User: The target is a non-specific serine/threonine protein kinase from Oomycota.

Target sequence: MDNFEQLQLLGRGGYASVFLVRSNNSDELFALKRIPRSKIVTEQQKARLEAEKSIVLVIRSPFLCRGFQIFETTEEVSILQEFVDGRALYECVWKYKDTGRFPEDVAKFFAAQLVLALRDLHANGYIHRDFKSGNVLVGKDGFAKVIDFGLSKRVFSDGKDGNGAGRTQSVCGTHFVMAPEMFFKQAYGVEIDWWSLGVVIYEMVMGHPPWGYQCPTDTTTDEYFQRIKRSADHPFHGQVETIVSSLSPDLRSLICALLQINPHERLGTNGASEVMNHVWFNDVDWEQFETNQDSIVVPYDFNEDYNAARVRTPPGQHNRKESLSSAESIDPEDNTKYFADF

Starting binder sequence: SKFPDSVLKIIYNVLEKQAKKAKKTSEKRQLVEYVIGRLAYFLEQMKDSGMENYDEYVKKLRKIAKKFEKAKTDEELKELIKELKDFIDELLQ

This is the structural model for those sequences.
Amino acid sequence: MDNFEQLQLLGRGGYASVFLVRSNNSDELFALKRIPRSKIVTEQQKARLEAEKSIVLVIRSPFLCRGFQIFETTEEVSILQEFVDGRALYECVWKYKDTGRFPEDVAKFFAAQLVLALRDLHANGYIHRDFKSGNVLVGKDGFAKVIDFGLSKRVFSDGKDGNGAGRTQSVCGTHFVMAPEMFFKQAYGVEIDWWSLGVVIYEMVMGHPPWGYQCPTDTTTDEYFQRIKRSADHPFHGQVETIVSSLSPDLRSLICALLQINPHERLGTNGASEVMNHVWFNDVDWEQFETNQDSIVVPYDFNEDYNAARVRTPPGQHNRKESLSSAESIDPEDNTKYFADF
Amino acid sequence: SKFPDSVLKIIYNVLEKQAKKAKKTSEKRQLVEYVIGRLAYFLEQMKDSGMENYDEYVKKLRKIAKKFEKAKTDEELKELIKELKDFIDELLQ
């Protein structure tokens, strides 16, 4: 029987907890995703678990988190998987330099890996359905892996899983990456993940997803998606001109092609090769990413942590009322309980 | 923790730097929308973190966003820039 020492909690979600564990045999570190059997009751919950197990155990991709073993007890099912010692992609973006957004060469480096991640997932008949920067870990070596397949679904192009011809219909996932056809309860396929990639690339270079000022939770999802419907062709409209003009026309073209509201016109609908062949990627050596990552000059320094001290407060502003003399709560989050989402 | 104070300080510094450059009303409008977008995304990521006064902060940002949707004049946009600075200062408390 494998012997593992549980070291610390890495994250907790709605029905699973993930722990850092060490093998007593090899001293190697792993992530152990522990799922109480009380959370695997419905047929849908069981199907999601089987999809997640199949993805991590069967698919071999340097861009997808790998699973090694399943443990089962009367109380829980556990998935032993690769430990990525790193940060979520959105954290890497937000901490980047003094801007909180990536330059194009850094964004392209990550985007290329995410295209290949989606290619590999889709080639095996799965849709991610919750593809967001929070589900991408950047390791200390600067390379990215897609994690958490708990909302993924198998759709065969000629099979009976899902809705036949590679389609399904259920609504799930995170609203700010959700493709319009999912929200409008239409049948959908892999093209929803290409929409979500467009959102992630936009976020990398802008520091926020498109249409993000719908933060208030009381704003209805209908109102949010009506804005998308009106604005999808123009995701840069109304944005800061100095930021937008710093983006190449090729990048803006890629993002607009991925954020097509009509899934039949969306880049990637006919396969990942459509995305890989977009002009913005012309200088990418795709084979190097797949087979020779050690030779890539990584344009991102994982160990360089930006902090606000590198962006000096302008004279005079520091001395004014900014003084934390706000009439609101004075004590910082000492009394706030943080629960890390995985 | 997912969102240290340094993230809010970056947003504040971008607002300050760009406000100095924004001469036209349209540039101020773009800046206000950008900062609202960054703050909305920040609050979205804090949604399940146990952040104290989260709902109050969401309501305040919504009020700012509604004022922005109605704002037409340079002076209204200057006021929104000030409101955003004050809001970020409040979040940093």
């Amino acid at each position: 029987m494998d012997n593992f020492e549980q070291l610390q909690l890495l994250g907790r979600g709605g029905y699973a907890s993930v722990f850092l564990v060490r093998s007593n045999n090899s001293d190697e570190l792993f992530a152990l995703k522990r799922i109480p059997r009380s959370k695997i009751v419905t047929e849908q919950q069981k199907a999601r678990l089987e999809a997640e197990k199949s993805i991590v155990l069967v698919i071999r991709s340097p861009f997808l988190c790998r699973g090694f073993q399943i443990f089962e007890t009367t109380e829980e099912v556990s998935i032993l998987q690769e430990f990525v010692d790193g940060r979520a992609l959105y954290e890497c973006v937000w901490k980047y330099k003094d801007t909180g957004r990536f330059p194009e060469d850094v964004a392209k480096f990550f985007a290329a890996q995410l295209v290949l991640a989606l290619r590999d997932l889709h080639a095996n008949g799965y849709i991610h359905r919750d593809f967001k920067s929070g589900n991408v870990l950047v390791g200390k070596d600067g390379f990215a892996k897609v994690i958490d397949f708990g909302l993924s679904k198998r759709v065969f192009s000629d099979g009976k899983d899902g809705n036949g011809a590679g389609r399904t219909q259920s609504v799930c996932g995170t609203h700010f990456v959700m493709a319009p056809e999912m929200f409008f309860k239409q049948a959908y396929g892999v093209e929803i993940d290409w929409w979500s990639l467009g959102v992630v690339i936009y976020e990398m270079v802008m520091g926020h997803p498109p249409w993000g000022y719908q933060c208030p939770t009381d704003t209805t999802t209908d109102e949010y998606f009506q804005r998308i419907k009106r604005s999808a062709d123009h995701p840069f409209h109304g944005q800061v001109e100095t930021i937008v003009s710093s983006l190449s026309p090729d990048l803006r073209s890629l993002i607009c092609a991925l954020l097509q509201i009509n899934p039949h016109e969306r880049l990637g609908t006919n396969g990942a090769s459509e995305v890989m062949n977009h002009v913005w990627f012309n200088d990418v050596d795709w084979e190097q990413f797949e087979t020779n990552q050690d030779s890539i000059v990584v344009p991102y320094d994982f160990n360089e942590d930006y902090n606000a001290a590198r962006v000096r407060t302008p004279p005079g502003q520091h001395n004014r009322k900014e003084s934390l003399s706000s009439a609101e709560s004075i004590d910082p989050e000492d009394n706030t309980k943080y629960f890390a989402d995985f | 923790s997912k969102f240290p104070d340094s993230v809010l300080k970056i947003i504040y510094n971008v607002l300050e730097k760009q406000a100095k450059k924004a001469k036209k009303t349209s540039e101020k409008r773009q800046l206000v929308e950008y900062v609202i977008g960054r703050l909305a995304y920040f609050l979205e990521q804090m949604k399940d973190s146990g952040m104290e006064n989260y709902d109050e902060y969401v309501k305040k940002l919504r009020k700012i966003a509604k004022k922005f949707e109605k704002a037409k004049t340079d002076e209204e946009l200057k006021e929104l820039i000030k409101e955003l600075k004050d809001f970020i200062d409040e979040l940093l408390q």

All structures and binding outcomes here are computed predictions rather than measurements.

Does changing binder arginine 38 to lysine and glutamate 52 to aspartate reduce affinity for the target?

Advisor: Yes, predicted affinity falls sharply, so the starting design stays. Binder Arg38 hydrogen-bonds to the backbone of target Thr99 and Gly207. Lysine still lies against target Gly207 and His208 but bonds to Gly100 instead, and the binder shifts. Lysine probably cannot reproduce the bonding of arginine's branched tip, though the edit at 52, which has no steady contact, may contribute.

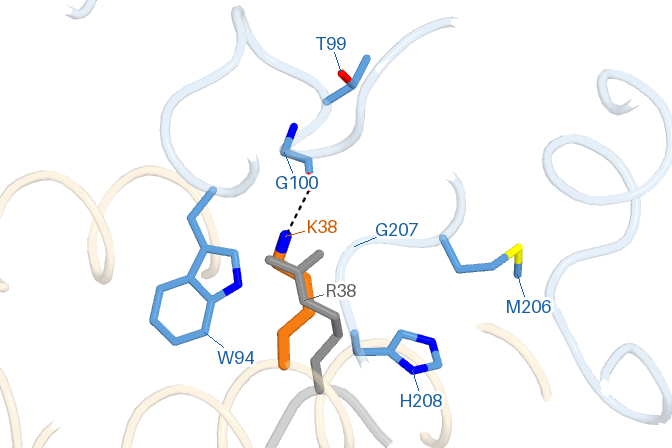
Arginine 38 to lysine, with the old side chain gray, the new one orange, and target residues including Thr99, Gly100 and Gly207 blue. Dashes in these pictures mark polar contacts in a single prediction; some don't hold up in repeat predictions, and the text doesn't count them.

User: Would you keep or drop valine 7 to arginine with arginine 62 to lysine?

Advisor: Drop it; predicted binding suffers badly. Binder position 7 still touches target Trp94, and 62 retains its salt bridge to target Asp218. However, the binder moves and its Arg38 loses the bond to target Thr99, which may explain the damage.

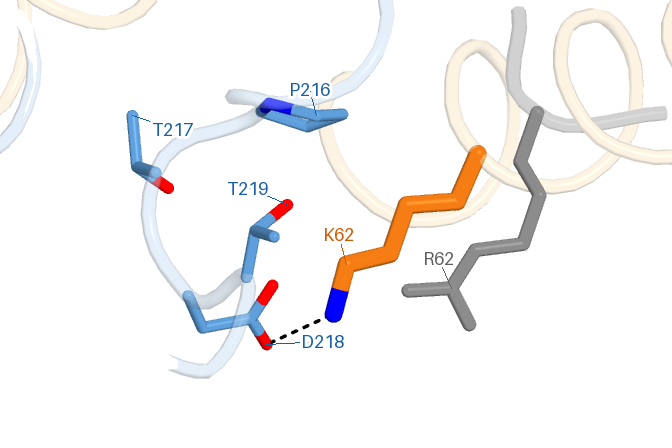
Arginine 62 to lysine, beside target Thr217 and Asp218.

User: Is lysine 20 to isoleucine an upgrade or a downgrade for binding?

Advisor: Neither; it is a predicted sideways move and is not kept. Neither side chain steadily contacts the target. In the shifted pose, binder Lys17 gains a salt bridge to target Asp98 without evident benefit.

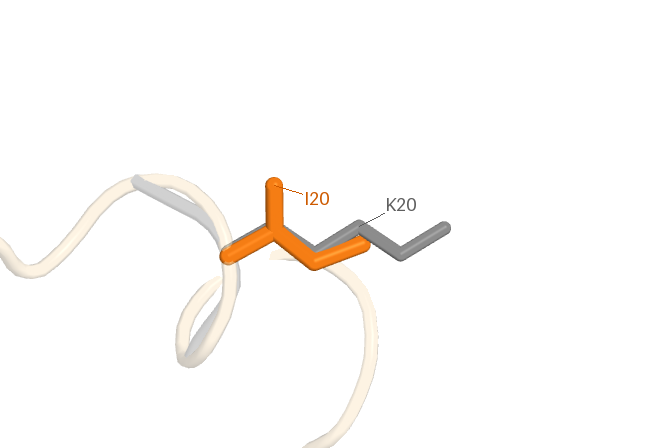
Lysine 20 to isoleucine, overlaid in the new pose, with no target residue close enough to draw.

User: Does changing alanine 40 to leucine and arginine 62 to tyrosine reduce affinity?

Advisor: Yes, modelled affinity decreases, so both are discarded. Binder position 40 moves from target Cys215 to Tyr213, while 62 trades its salt bridge with target Asp218 for contact with Cys215 and Thr217. The lost charge pair or the added bulk could be responsible.

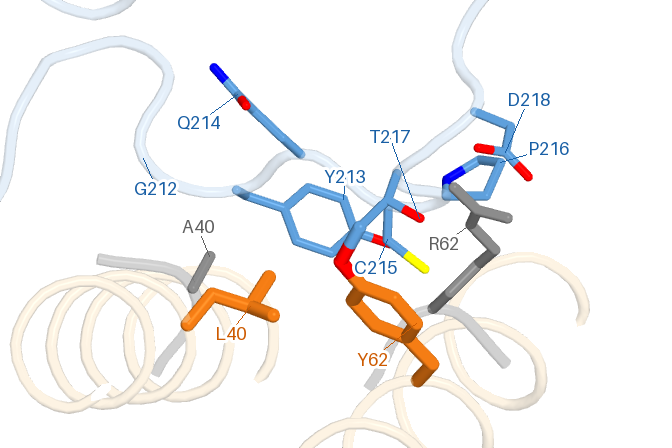
Arginine 62 to tyrosine and alanine 40 to leucine, with target Tyr213, Cys215, Thr217 and Asp218.

User: Would you keep or drop glutamate 90 to serine?

Advisor: Keep it; predicted binding improves, making this the best design so far. Binder position 90, in the fourth helix, has no steady target contact before or after. The pose shifts, but the contacts do not explain the gain.

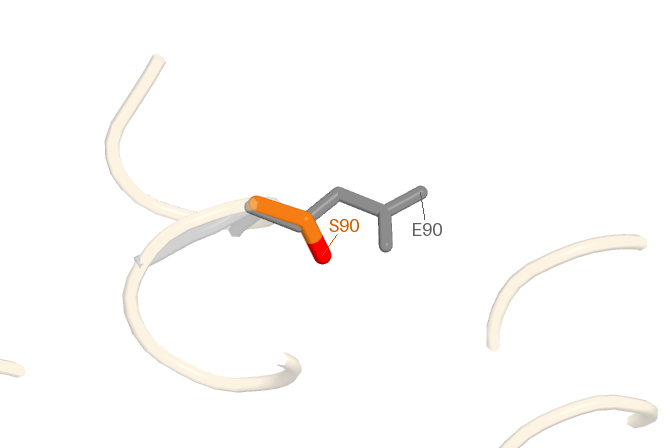
Glutamate 90 to serine, overlaid in the new pose, with no target residue nearby.

User: Is arginine 38 to lysine with glutamate 69 to glutamine an upgrade or a downgrade?

Advisor: A large predicted downgrade from the best design so far, so neither stays. The binder sits differently, with its Lys38 against target Trp94 and Tyr213, and arginine's bonds to the backbone of target Thr99, Gly100 and Gly207 are gone. Binder position 69 switches its hydrogen bond from target Tyr213 to Thr217. Losing the arginine anchor is again a likely cause.

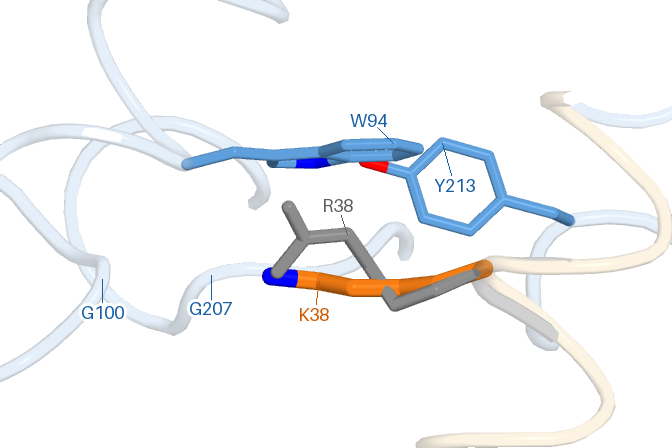
Arginine 38 to lysine, overlaid in the new pose, with target Trp94, Gly100, Gly207 and Tyr213.

User: Does changing tyrosine 41 to glutamate and serine 49 to glycine reduce affinity?

Advisor: Yes, predicted affinity drops steeply, and both are rejected. The variant cannot be placed reliably on the target. Binder Tyr41 had nestled among target Trp94, Phe176, His208 and Pro209, hydrogen-bonding to Ser133 and Glu203, whereas binder Ser49 only grazed target Lys321. Glutamate probably fills this pocket poorly and repels target Glu203, while glycine may also loosen the helix.

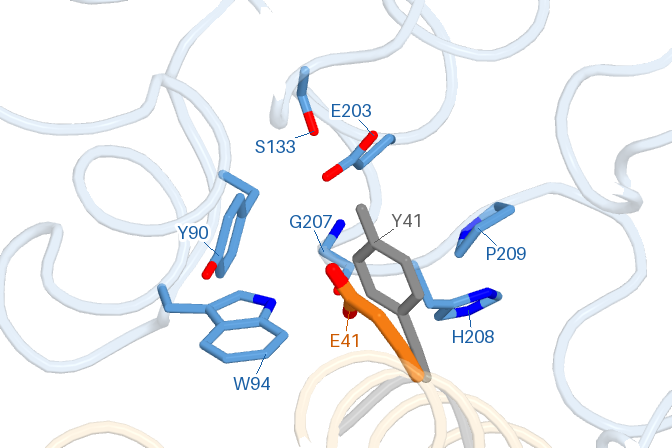
Tyrosine 41 to glutamate, laid onto the earlier pose, with target Trp94, Ser133, Glu203 and His208.

User: Would you keep or drop glutamate 33 to aspartate?

Advisor: Drop it; computed binding suffers. Binder Glu33, in the second helix, rests against target Tyr213, which aspartate only brushes. The charge is unchanged, so reach seems to matter.

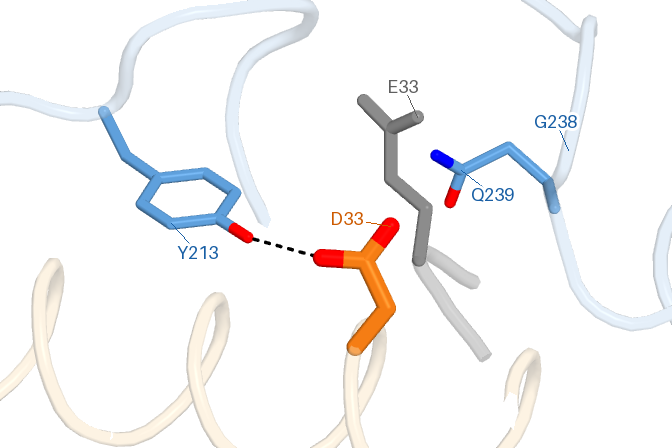
Glutamate 33 to aspartate, with target Tyr213, Gly238 and Gln239.

User: Is alanine 40 to serine with methionine 51 to leucine an upgrade or a downgrade?

Advisor: Neither; predicted binding is about level, and the edits are left behind. Binder Ala40 touches target Tyr213, while serine just skims that loop. Binder position 51 has no steady contact either way.

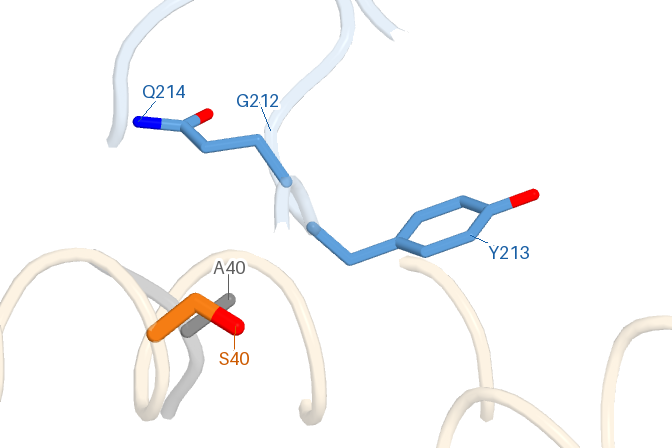
Alanine 40 to serine, with target Gly212, Tyr213 and Gln214.

User: Does changing valine 7 to isoleucine and glutamate 33 to serine reduce affinity?

Advisor: Yes, expected affinity decreases greatly, so neither is kept. Binder Ile7 maintains contact with target Trp94, but binder Ser33 hardly reaches target Tyr213, and binder Tyr34 loses its bond to the backbone of target Met206. This fits a need for length at 33, although isoleucine may share the blame.

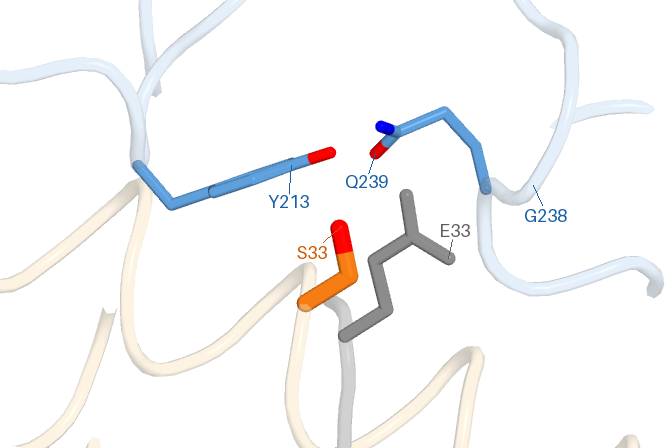
Glutamate 33 to serine, with target Tyr213, Gly238 and Gln239.

User: Would you keep or drop glutamate 44 to methionine with phenylalanine 68 to histidine?

Advisor: Keep it; modelled binding improves, and both join Ser90 in the best design so far. Binder Glu44 touched target Phe176, and methionine reaches Tyr213 too. Binder position 68 gives up its contact with target Tyr213, while binder Tyr34 settles against target Met206. A flexible, nonpolar side chain plausibly suits those aromatic rings better than a charged one, but this step does not separate the edits.

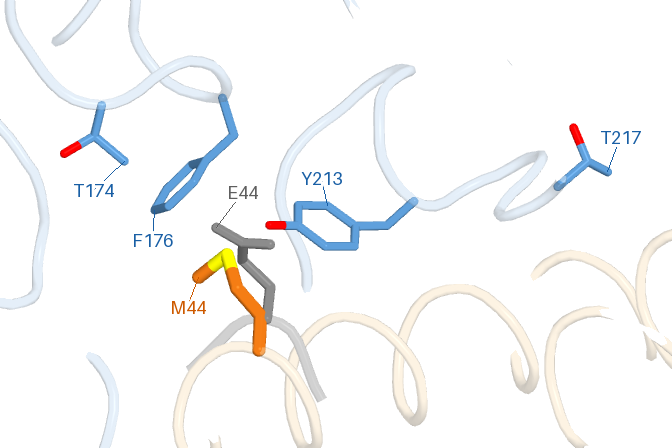
Glutamate 44 to methionine, with target Phe176 and Tyr213.

User: Is phenylalanine 42 to asparagine with alanine 65 to valine an upgrade or a downgrade?

Advisor: A predicted downgrade, so both go. Binder position 42 still meets target Trp94, and 65 gains contact with target Tyr213, but binder Phe3 loses its hold on target Glu91, Trp94 and Lys95. Small, polar asparagine may be a poorer partner for tryptophan, or valine may push the binder aside.

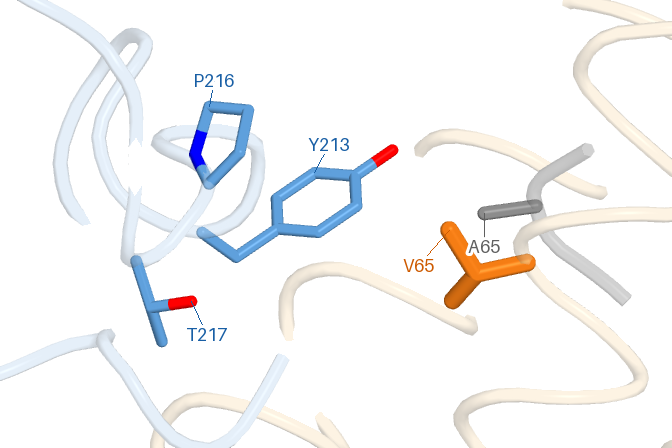
Alanine 65 to valine, with target Tyr213, Pro216 and Thr217.

User: Does changing arginine 38 to alanine reduce affinity?

Advisor: Yes, predicted affinity plunges, so arginine stays. No dependable binding arrangement emerges, and alanine's methyl group cannot replace the hydrogen bonds to the backbone of target Thr99 and Gly207. As a lone edit, this is the clearest evidence that binder Arg38 is an anchor.

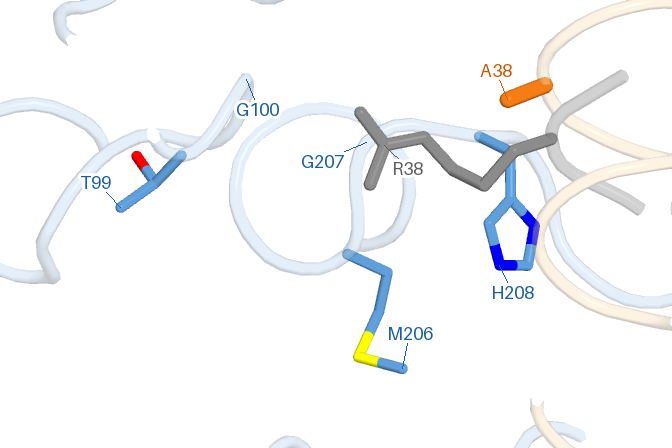
Arginine 38 to alanine, with target Thr99, Gly100, Gly207 and His208.

User: Would you keep or drop glycine 37 to asparagine with glutamine 45 to lysine?

Advisor: Keep it; predicted binding improves, and both enter the best design so far. Binder Gly37 scarcely met the target, whereas asparagine fits against target His208 and Gly212 and hydrogen-bonds to the Tyr213 backbone. Binder Lys45 preserves glutamine's contacts with target Tyr90 and Trp94, despite nearing positively charged Lys132. As the pose adjusts, binder Ser6 and Val7 engage target Lys95, and binder Lys47 pairs with target Asp341. Filling the space at 37 may help, but neither edit can be credited alone.

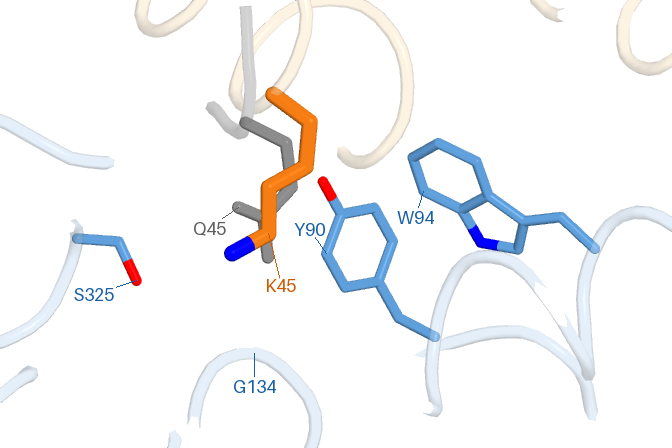
Glutamine 45 to lysine, with target Tyr90 and Trp94.

User: Is serine 6 to glutamate with serine 49 to threonine an upgrade or a downgrade?

Advisor: Neither; the prediction is a sideways move, so they are not adopted. Binder Glu6 replaces a hydrogen bond to target Lys95 with a salt bridge, and binder Thr49 newly grazes target Ser326. Losses elsewhere, including binder Asn37's bond to target Tyr213, may offset any gain.

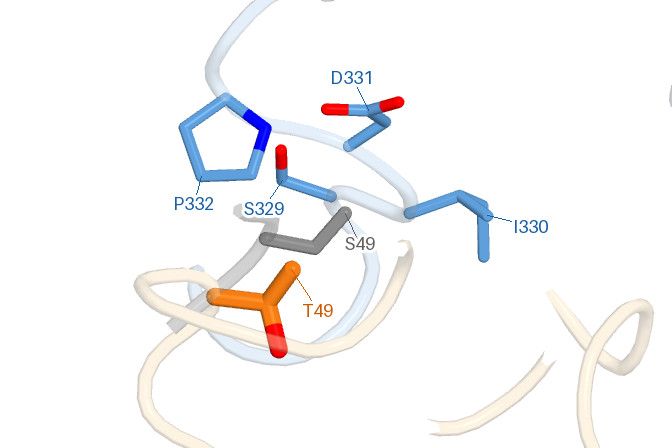
Serine 49 to threonine, overlaid in the new pose, with target Ser329, Ile330, Asp331 and Pro332.

User: Which design is best overall, and what does this target want?

Advisor: The best carries Asn37, Met44, Lys45, His68 and Ser90, and is predicted to bind far better than the start, with a confidently modelled interface.

Final sequence: SKFPDSVLKIIYNVLEKQAKKAKKTSEKRQLVEYVINRLAYFLMKMKDSGMENYDEYVKKLRKIAKKHEKAKTDEELKELIKELKDFIDSLLQ

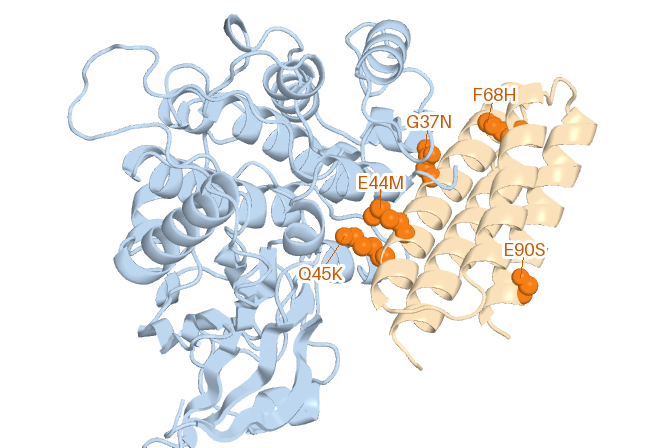
The final complex, with the target pale blue, the binder pale orange and the changed side chains as orange spheres.

The predictions favor an interface centered on the binder's second helix. Its Arg38 bonds to the backbone of target loops, and its Tyr41 fills a largely aromatic pocket while bonding to target Ser133 and Glu203. Binder position 33 does better with glutamate than with shorter side chains. Paired edits give more tentative support for nonpolar methionine at 44 beside target Phe176, hydrogen-bonding asparagine at 37, and retaining Val7 and Phe42 against target Trp94.

They argue against replacing binder Arg38, even with lysine, putting an acid at 41, or shortening 33. An extra salt bridge at the interface's edge does not by itself promise better predicted binding.